# Mutating a Minibinder Against FadD13

The target is the bacterial long-chain-fatty-acid–CoA ligase FadD13.

Target sequence: MEDFLYTNAKIKDAAAIGIPDDRLGEIVTVVVELKPGETMTEEEVIKFCEPLPRYKRPRKVFFGDVPRNPTGKIEKPKLRKQYSGMEEAFKIK

Starting binder sequence: SNYFDRPQRIFVRLRAEKDVRETLREVRRGVRNDPDFRRDLTRFIKVSRLMFSAADHRRVARRLRAVINQ

The two are predicted to dock like this:
Amino acid sequence: MEDFLYTNAKIKDAAAIGIPDDRLGEIVTVVVELKPGETMTEEEVIKFCEPLPRYKRPRKVFFGDVPRNPTGKIEKPKLRKQYSGMEEAFKIK
Amino acid sequence: SNYFDRPQRIFVRLRAEKDVRETLREVRRGVRNDPDFRRDLTRFIKVSRLMFSAADHRRVARRLRAVINQ
């Protein structure tokens, strides 16, 4: 999924992670870092991924920066921690 | 359909400096007419602090607060 997303001219970086979900337990989520000045919607990213096998398609899309460590590896534990609380933040109140 | 999608779309458009006038008009109407949208957008401003650079977040959040608080 990540390498496929990287072929899109608007996308600077992408990270695929599993995020907790109330209904499904864990869902395939992608964090998309857009190039400066670019816009995309969740629907556009999902449509772009339609050629992929179903199990490789994202169910949820967030837009934000994708952190990498000094060796160039995506900091996925940091992303999972950061994004795992998003749904709960919208539900509480 | 997703409570997160509309605030995220608004944030991304303002971050990109794309359709800013139209987007802020949408926010103004939404805040006036839809208490759930006002709540969701306010919550999104808080949670998005970790999603974008501090500079980008500060710039976009300032514009949104100006519309929400008028």

All structures here are computed models of the binder with its target, and all outcomes are predictions rather than measurements.

## Trial 1: Y3F + R43D

Y3F + R43D sharply decreases predicted affinity relative to the parent, the best design so far, and leaves no reliable model of the complex. In the parent, Tyr3 in helix 1 only grazes target Phe90, while Arg43 in helix 3 rests against target Phe90 and Lys93 and hydrogen-bonds to their backbones. A short, negative aspartate is unlikely to do the same, making R43D the stronger suspect, although neither mutation is tested alone.

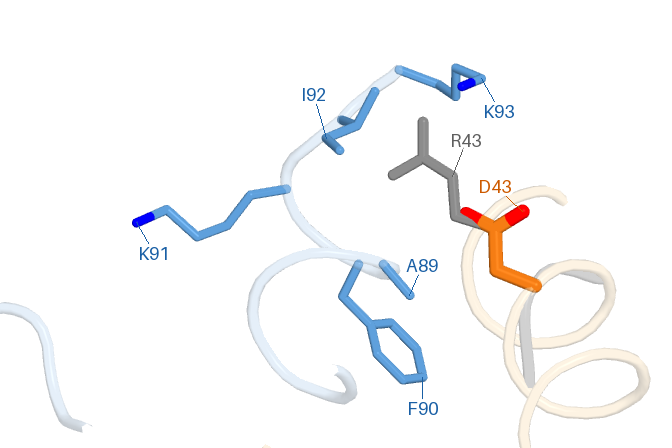
R43D overlaid on the parent's pose near target Ala89 through Lys93, with the old side chain gray, the new one orange and target residues blue. The close-ups each come from a single predicted structure, whose polar contacts are dashed; a bond that most other predictions lack is treated as absent in the text.

## Trial 2: N2Q + A16S + S53Y

With N2Q + A16S + S53Y, predicted affinity decreases steeply, and the binder cannot be placed with confidence. The parent's Asn2 brushes target Lys60, its Ala16 sits against target Gly37, and the backbone of its loop residue Ser53 hydrogen-bonds to target Asp65. A hydroxyl at position 16 or a bulky ring at 53 could disturb these close approaches, but their effects cannot be separated.

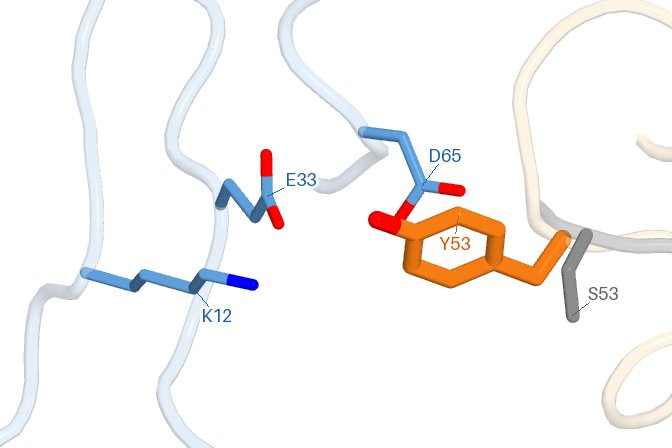
S53Y overlaid on the parent's pose, with target Lys12, Glu33 and Asp65.

## Trial 3: R13Q

R13Q leaves predicted affinity about the same, so the parent stays. Arginine and glutamine at this helix 1 position both make only glancing contact with target Thr39, and the positive charge appears to contribute little.

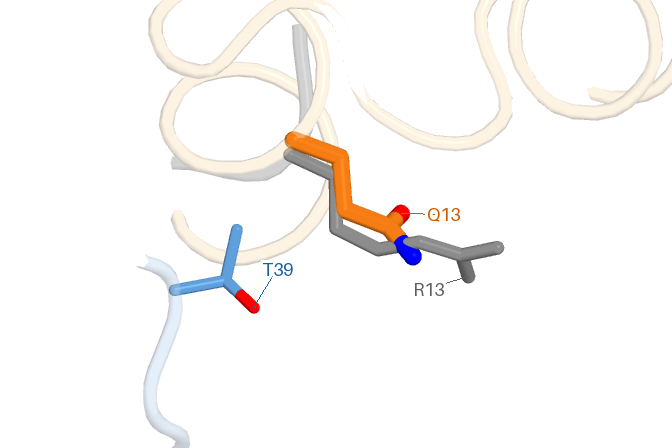
R13Q beside target Thr39.

## Trial 4: D5N

D5N increases predicted affinity and is carried forward. In binder helix 1, Asp5 forms a salt bridge with target Lys60 but also lies near the negative charge of target Glu42. Asparagine is similar in size, neutral and able to donate a hydrogen bond, which it now makes to Glu42. Replacing repulsion with a hydrogen bond plausibly outweighs losing both the salt bridge and the packing of binder Phe44 against target Phe90.

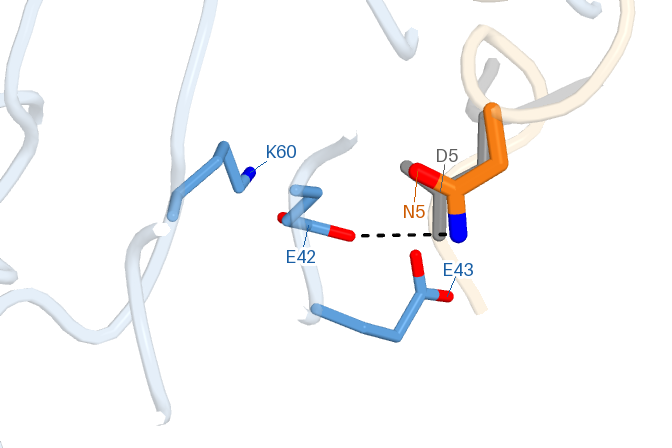
D5N with target Glu42, Glu43 and Lys60.

## Trial 5: R9S

Predicted affinity holds steady with R9S, which is not retained. Arg9 in binder helix 1 lies against target Thr41, which the shorter serine scarcely reaches. Meanwhile, binder Asn5 settles against target Glu42. Either the arginine contact is worth little or this adjustment compensates for it.

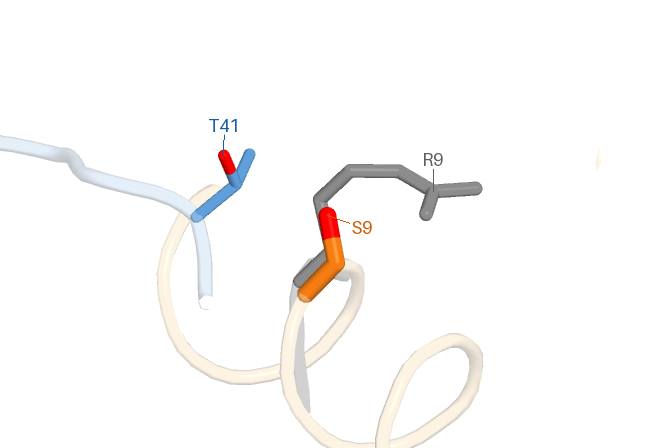
R9S beside target Thr41.

## Trial 6: N2R + R15T + S53K

N2R + R15T + S53K decreases predicted affinity and is set aside. In helix 1, the binder loses Asn2's hydrogen bond to target Glu42 and Arg15's light contact with target Leu34 and Lys35. Binder Lys53 keeps the backbone hydrogen bond to target Asp65 and adds salt bridges to target Glu33 and Asp65, but approaches the like-charged target Lys12.

Around target Phe90, binder Phe44 and Val47 gain packing, while Asp40 loses its packing and Arg43 its hydrogen bond. No single cause can be identified, but new salt bridges evidently do not guarantee a net gain.

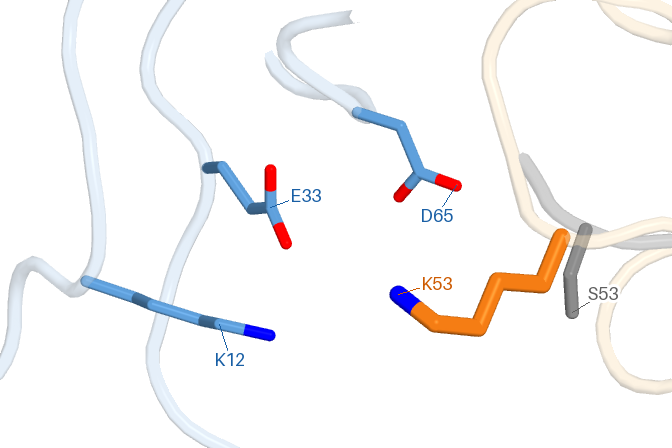
S53K among target Lys12, Glu33 and Asp65.

## Trial 7: F52K

F52K alone causes a large decrease in predicted affinity, and no convincing bound arrangement remains. The parent's Phe52, in the loop after helix 3, lies against target Phe63 and Gly64. An aromatic ring offers a broad nonpolar face to a neighboring ring and to the exposed backbone of glycine. Flexible, charged lysine probably cannot replace that packing and would be costly to bury.

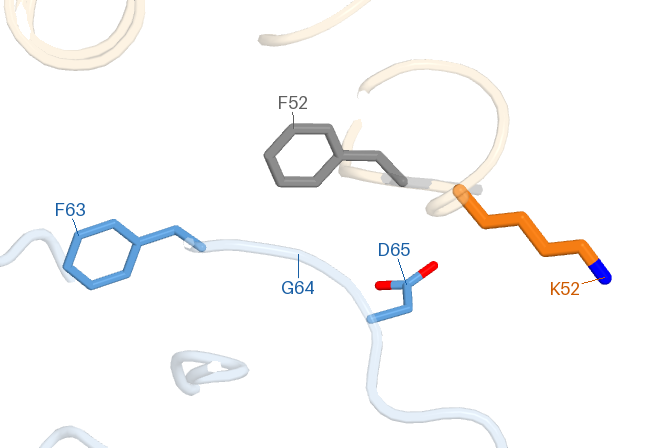
F52K with target Phe63, Gly64 and Asp65.

## Trial 8: A16I + R43M + L50P

Predicted affinity decreases greatly with A16I + R43M + L50P, and the binder's placement becomes uncertain. Isoleucine adds branched bulk where binder Ala16 meets target Gly37. Methionine cannot reproduce the hydrogen bond from binder Arg43 to the backbone of target Phe90. Proline may distort helix 3 where the backbone of binder Leu50 hydrogen-bonds to target Gln82. This trial cannot rank those possible costs.

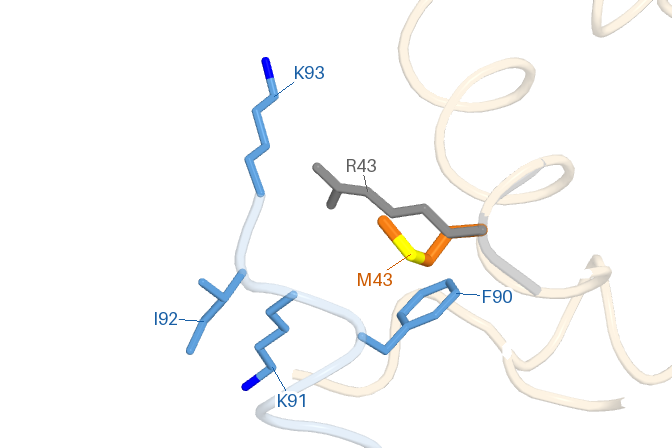
R43M overlaid on the parent's pose, with target Phe90 through Lys93.

## Trial 9: R43L

R43L makes no appreciable difference to predicted affinity, and the parent is kept. Binder Leu43 still rests against target Phe90 and Lys93 but lacks arginine's hydrogen bond to the Phe90 backbone. Elsewhere, binder Asn5 gains a hydrogen bond to target Glu43. Nonpolar packing may therefore suffice at binder position 43. That would fit aspartate being unsuitable in trial 1, and it shifts suspicion in trial 8 toward A16I or L50P.

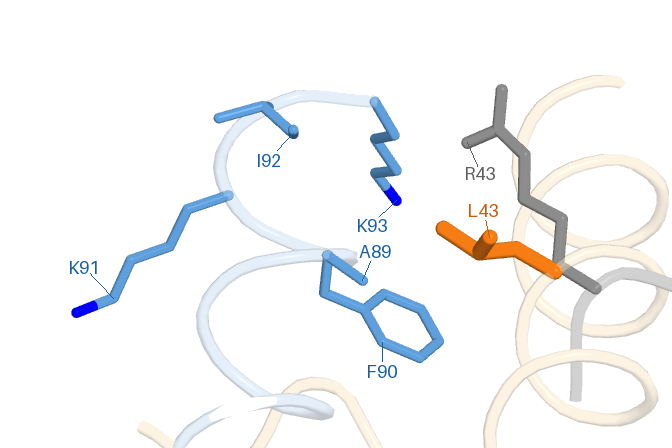
R43L beside target Ala89 through Lys93.

## Trial 10: D19G

With D19G, predicted affinity is essentially unchanged, and the mutation is dropped. Neither aspartate nor glycine at this binder loop position makes a lasting contact with the target. Binder Phe44 regains its packing against target Phe90, without evident benefit.

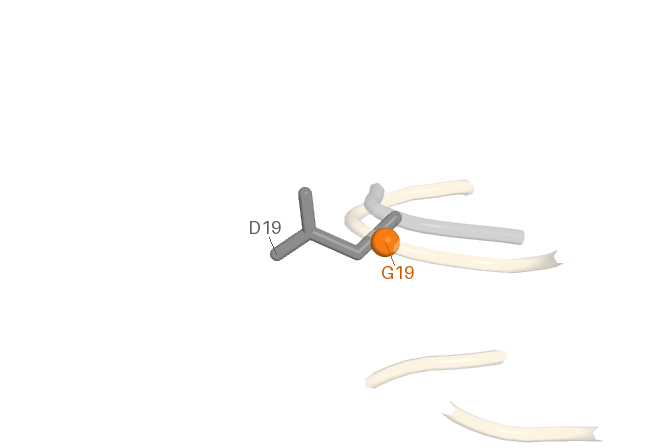
D19G, with no target residue near enough to be drawn.

## Trial 11: R39E

R39E decreases predicted affinity. Arg39 in binder helix 3 has no persistent target contact, whereas Glu39 just reaches target Lys93, and binder Arg15 gains a salt bridge to target Asp65. These contacts do not explain the loss. The charge reversal might instead disturb interactions within the binder.

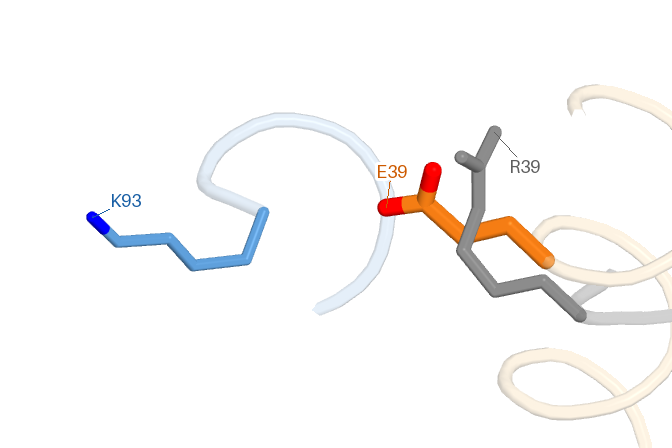
R39E near target Lys93.

## Trial 12: A16Q + F44N + L50G

A16Q + F44N + L50G sharply decreases predicted affinity, leaving no dependable model of the interface. In the parent, Ala16 fits against target Gly37, Phe44 grazes target Phe90, and the Leu50 backbone hydrogen-bonds to target Gln82. Glutamine may crowd the first site, while asparagine removes a large hydrophobic group that could support helix 3. Glycine can still make backbone hydrogen bonds, but adds flexibility. Each Ala16 replacement so far accompanies a large loss, though always alongside other mutations.

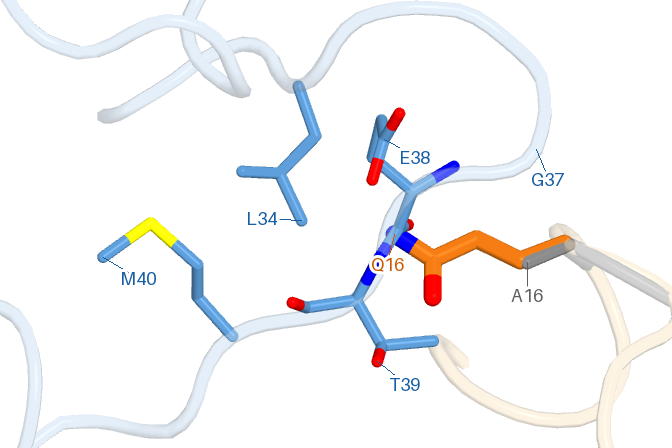
A16Q overlaid on the parent's pose, with target Leu34 and Gly37 through Met40.

## Trial 13: R15V + K18A + F52R

A large decrease in predicted affinity follows R15V + K18A + F52R, with no trustworthy placement of the binder. The mutations shorten binder Arg15, which skims target Leu34 and Lys35, and the binder loop residue Lys18, which leans on target Thr39. They also put a positive charge where binder Phe52 meets target Phe63 and Gly64. By analogy with F52K, losing that ring could be enough to explain the result.

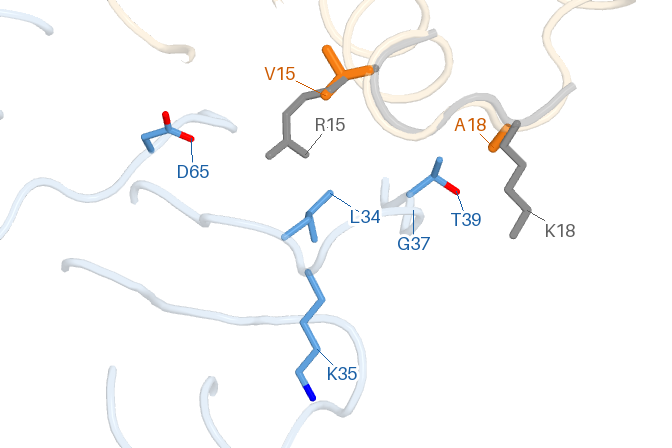
R15V + K18A overlaid on the parent's pose, with target Leu34, Lys35, Gly37, Thr39 and Asp65.

## Trial 14: F4I + N5D + Q8K

F4I + N5D + Q8K greatly decreases predicted affinity, and the complex is no longer well defined. All three mutations lie in helix 1. The parent's Phe4 spans target Phe62, Met86 and Phe90, a hydrophobic patch that isoleucine may cover poorly. Its Gln8 lies against target Phe62 and Phe63 and hydrogen-bonds to the strand backbone at target Val61 and Phe63. Glutamine's amide can both donate and accept hydrogen bonds, whereas lysine's amino group only donates. N5D also reverses the favorable change of trial 4, so all three may contribute.

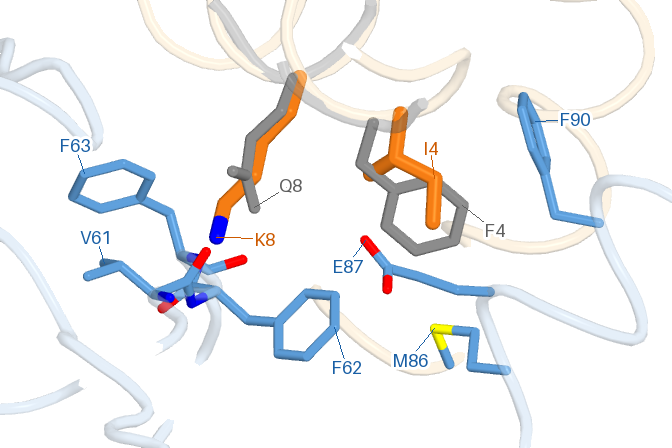
F4I + Q8K overlaid on the parent's pose, with target Val61, Phe62, Phe63, Met86, Glu87 and Phe90.

## Trial 15: N5Y + D40A

Predicted affinity decreases steeply with N5Y + D40A, and no reliable binding geometry emerges. Tyrosine may be too bulky where binder Asn5 hydrogen-bonds to target Glu42. In helix 3, alanine shortens the side chain with which binder Asp40 touches target Phe90. Either mutation, or both, could be responsible.

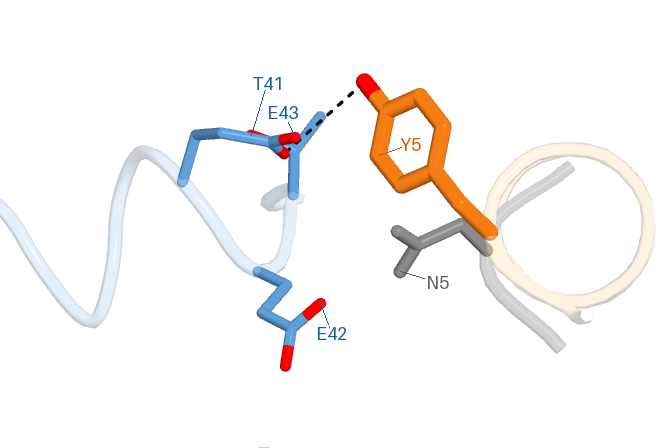
N5Y with target Thr41, Glu42 and Glu43.

## Trial 16: D40L + L50G

D40L + L50G greatly increases predicted affinity, and the variant becomes the parent. Binder Leu40 meets target Phe90 as aspartate does, but presents a hydrocarbon surface to the ring in place of a charged group that prefers water. Gly50, at the end of binder helix 3, loses the backbone hydrogen bond to target Gln82 and now only brushes that residue.

Binder helix 1 also adjusts. Its Asn2 gains hydrogen bonds with target Glu42 and Val61 and packs against target Phe62, which binder Phe4 releases. Hydrogen bonds from binder Asn5 to target Glu42 and from binder Arg43 to target Phe90 disappear. Leucine's better chemical match is a plausible source of the gain, but neither mutation is isolated. The result also suggests that L50G alone does not explain the loss in trial 12.

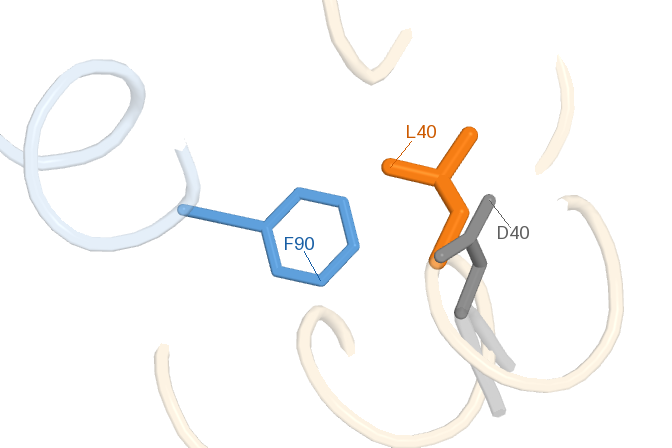
D40L beside target Phe90.

## Trial 17: P7F + R9A + T42I

P7F + R9A + T42I increases predicted affinity, and all three mutations are carried forward. In binder helix 1, Pro7 makes no lasting target contact, whereas Phe7 reaches target Phe90. Binder Ala9 gives up arginine's contact with target Thr41, and binder position 42 in helix 3 has no stable target contact before or after.

Binder Phe4 now lies against target Lys60 and Phe62, binder Asn5 recovers its hydrogen bond to target Glu42, and binder Asn2 loses its recently gained contacts. Added aromatic packing and the removal of a helical proline could explain the increase, although the other two mutations may also help.

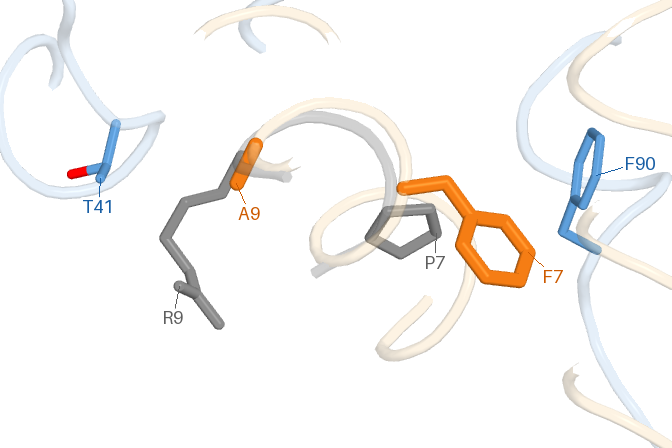
P7F + R9A with target Thr41 and Phe90.

## Trial 18: V47A

V47A leaves predicted affinity roughly level and is not adopted. In binder helix 3, alanine retains valine's backbone hydrogen bond to target Gln82 and its contact with target Phe90, but loses the packing against target Met86. Binder Met51 gains contact with target Gln82, which may compensate.

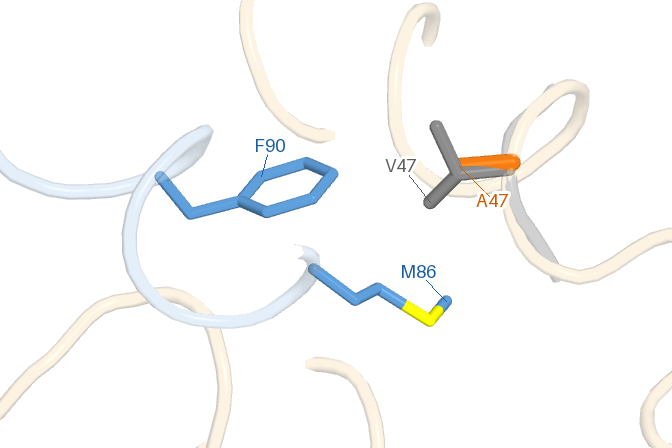
V47A with target Met86 and Phe90.

## The final design

The best design comes from trial 17 and carries D5N + P7F + R9A + D40L + T42I + L50G. Its predicted affinity is far higher than that of the starting binder, and its interface is modeled with confidence.

Final binder sequence: SNYFNRFQAIFVRLRAEKDVRETLREVRRGVRNDPDFRRLLIRFIKVSRGMFSAADHRRVARRLRAVINQ

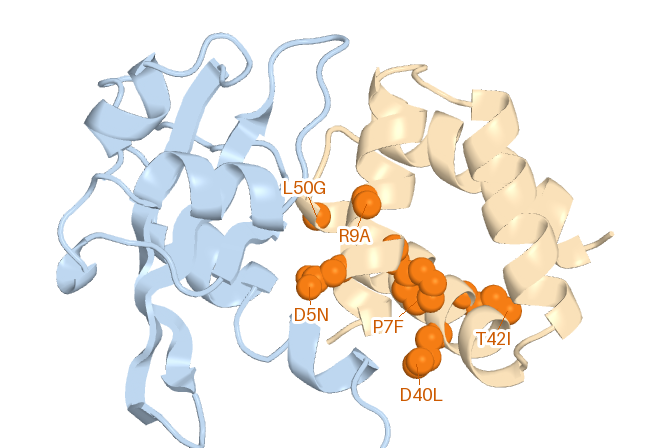
The final complex, with the target pale blue, the binder pale orange and side chains that differ from the start shown as orange spheres.

## What this target wants from a binder

The predictions favor hydrophobic side chains around the target helix bearing Met86 and Phe90. Binder Phe4, Phe7, Leu40, Phe44 and Val47 gather around Phe90, while binder Met51 covers target Tyr83 and Met86. Phe7 and Leu40 both arrive with other mutations, so their individual value is inferred. Nearby, binder position 43 accepts arginine or leucine, and position 47 valine or alanine.

Along the target strand from Lys60 to Phe63 and the following loop, the models favor an aromatic ring at binder position 52. They also retain hydrogen bonds from binder Gln8 to the strand backbone, and from the backbones of binder Met51 and Ser53 to target Asp65. Between target Glu42 and Lys60, neutral asparagine is preferred to aspartate at binder position 5. Binder Val12, the small Ala16 and Lys18 rest against the target loop containing Gly37 and Thr39, while binder positions 9, 13 and 19 tolerate the substitutions tried.

The predictions argue most directly against a positive charge in place of binder Phe52 and against acidic residues at binder positions 5 and 39. With less certainty, because the mutations come in groups, they discourage enlarging binder Ala16 or Asn5, replacing Phe4 or Gln8, and placing aspartate at position 43.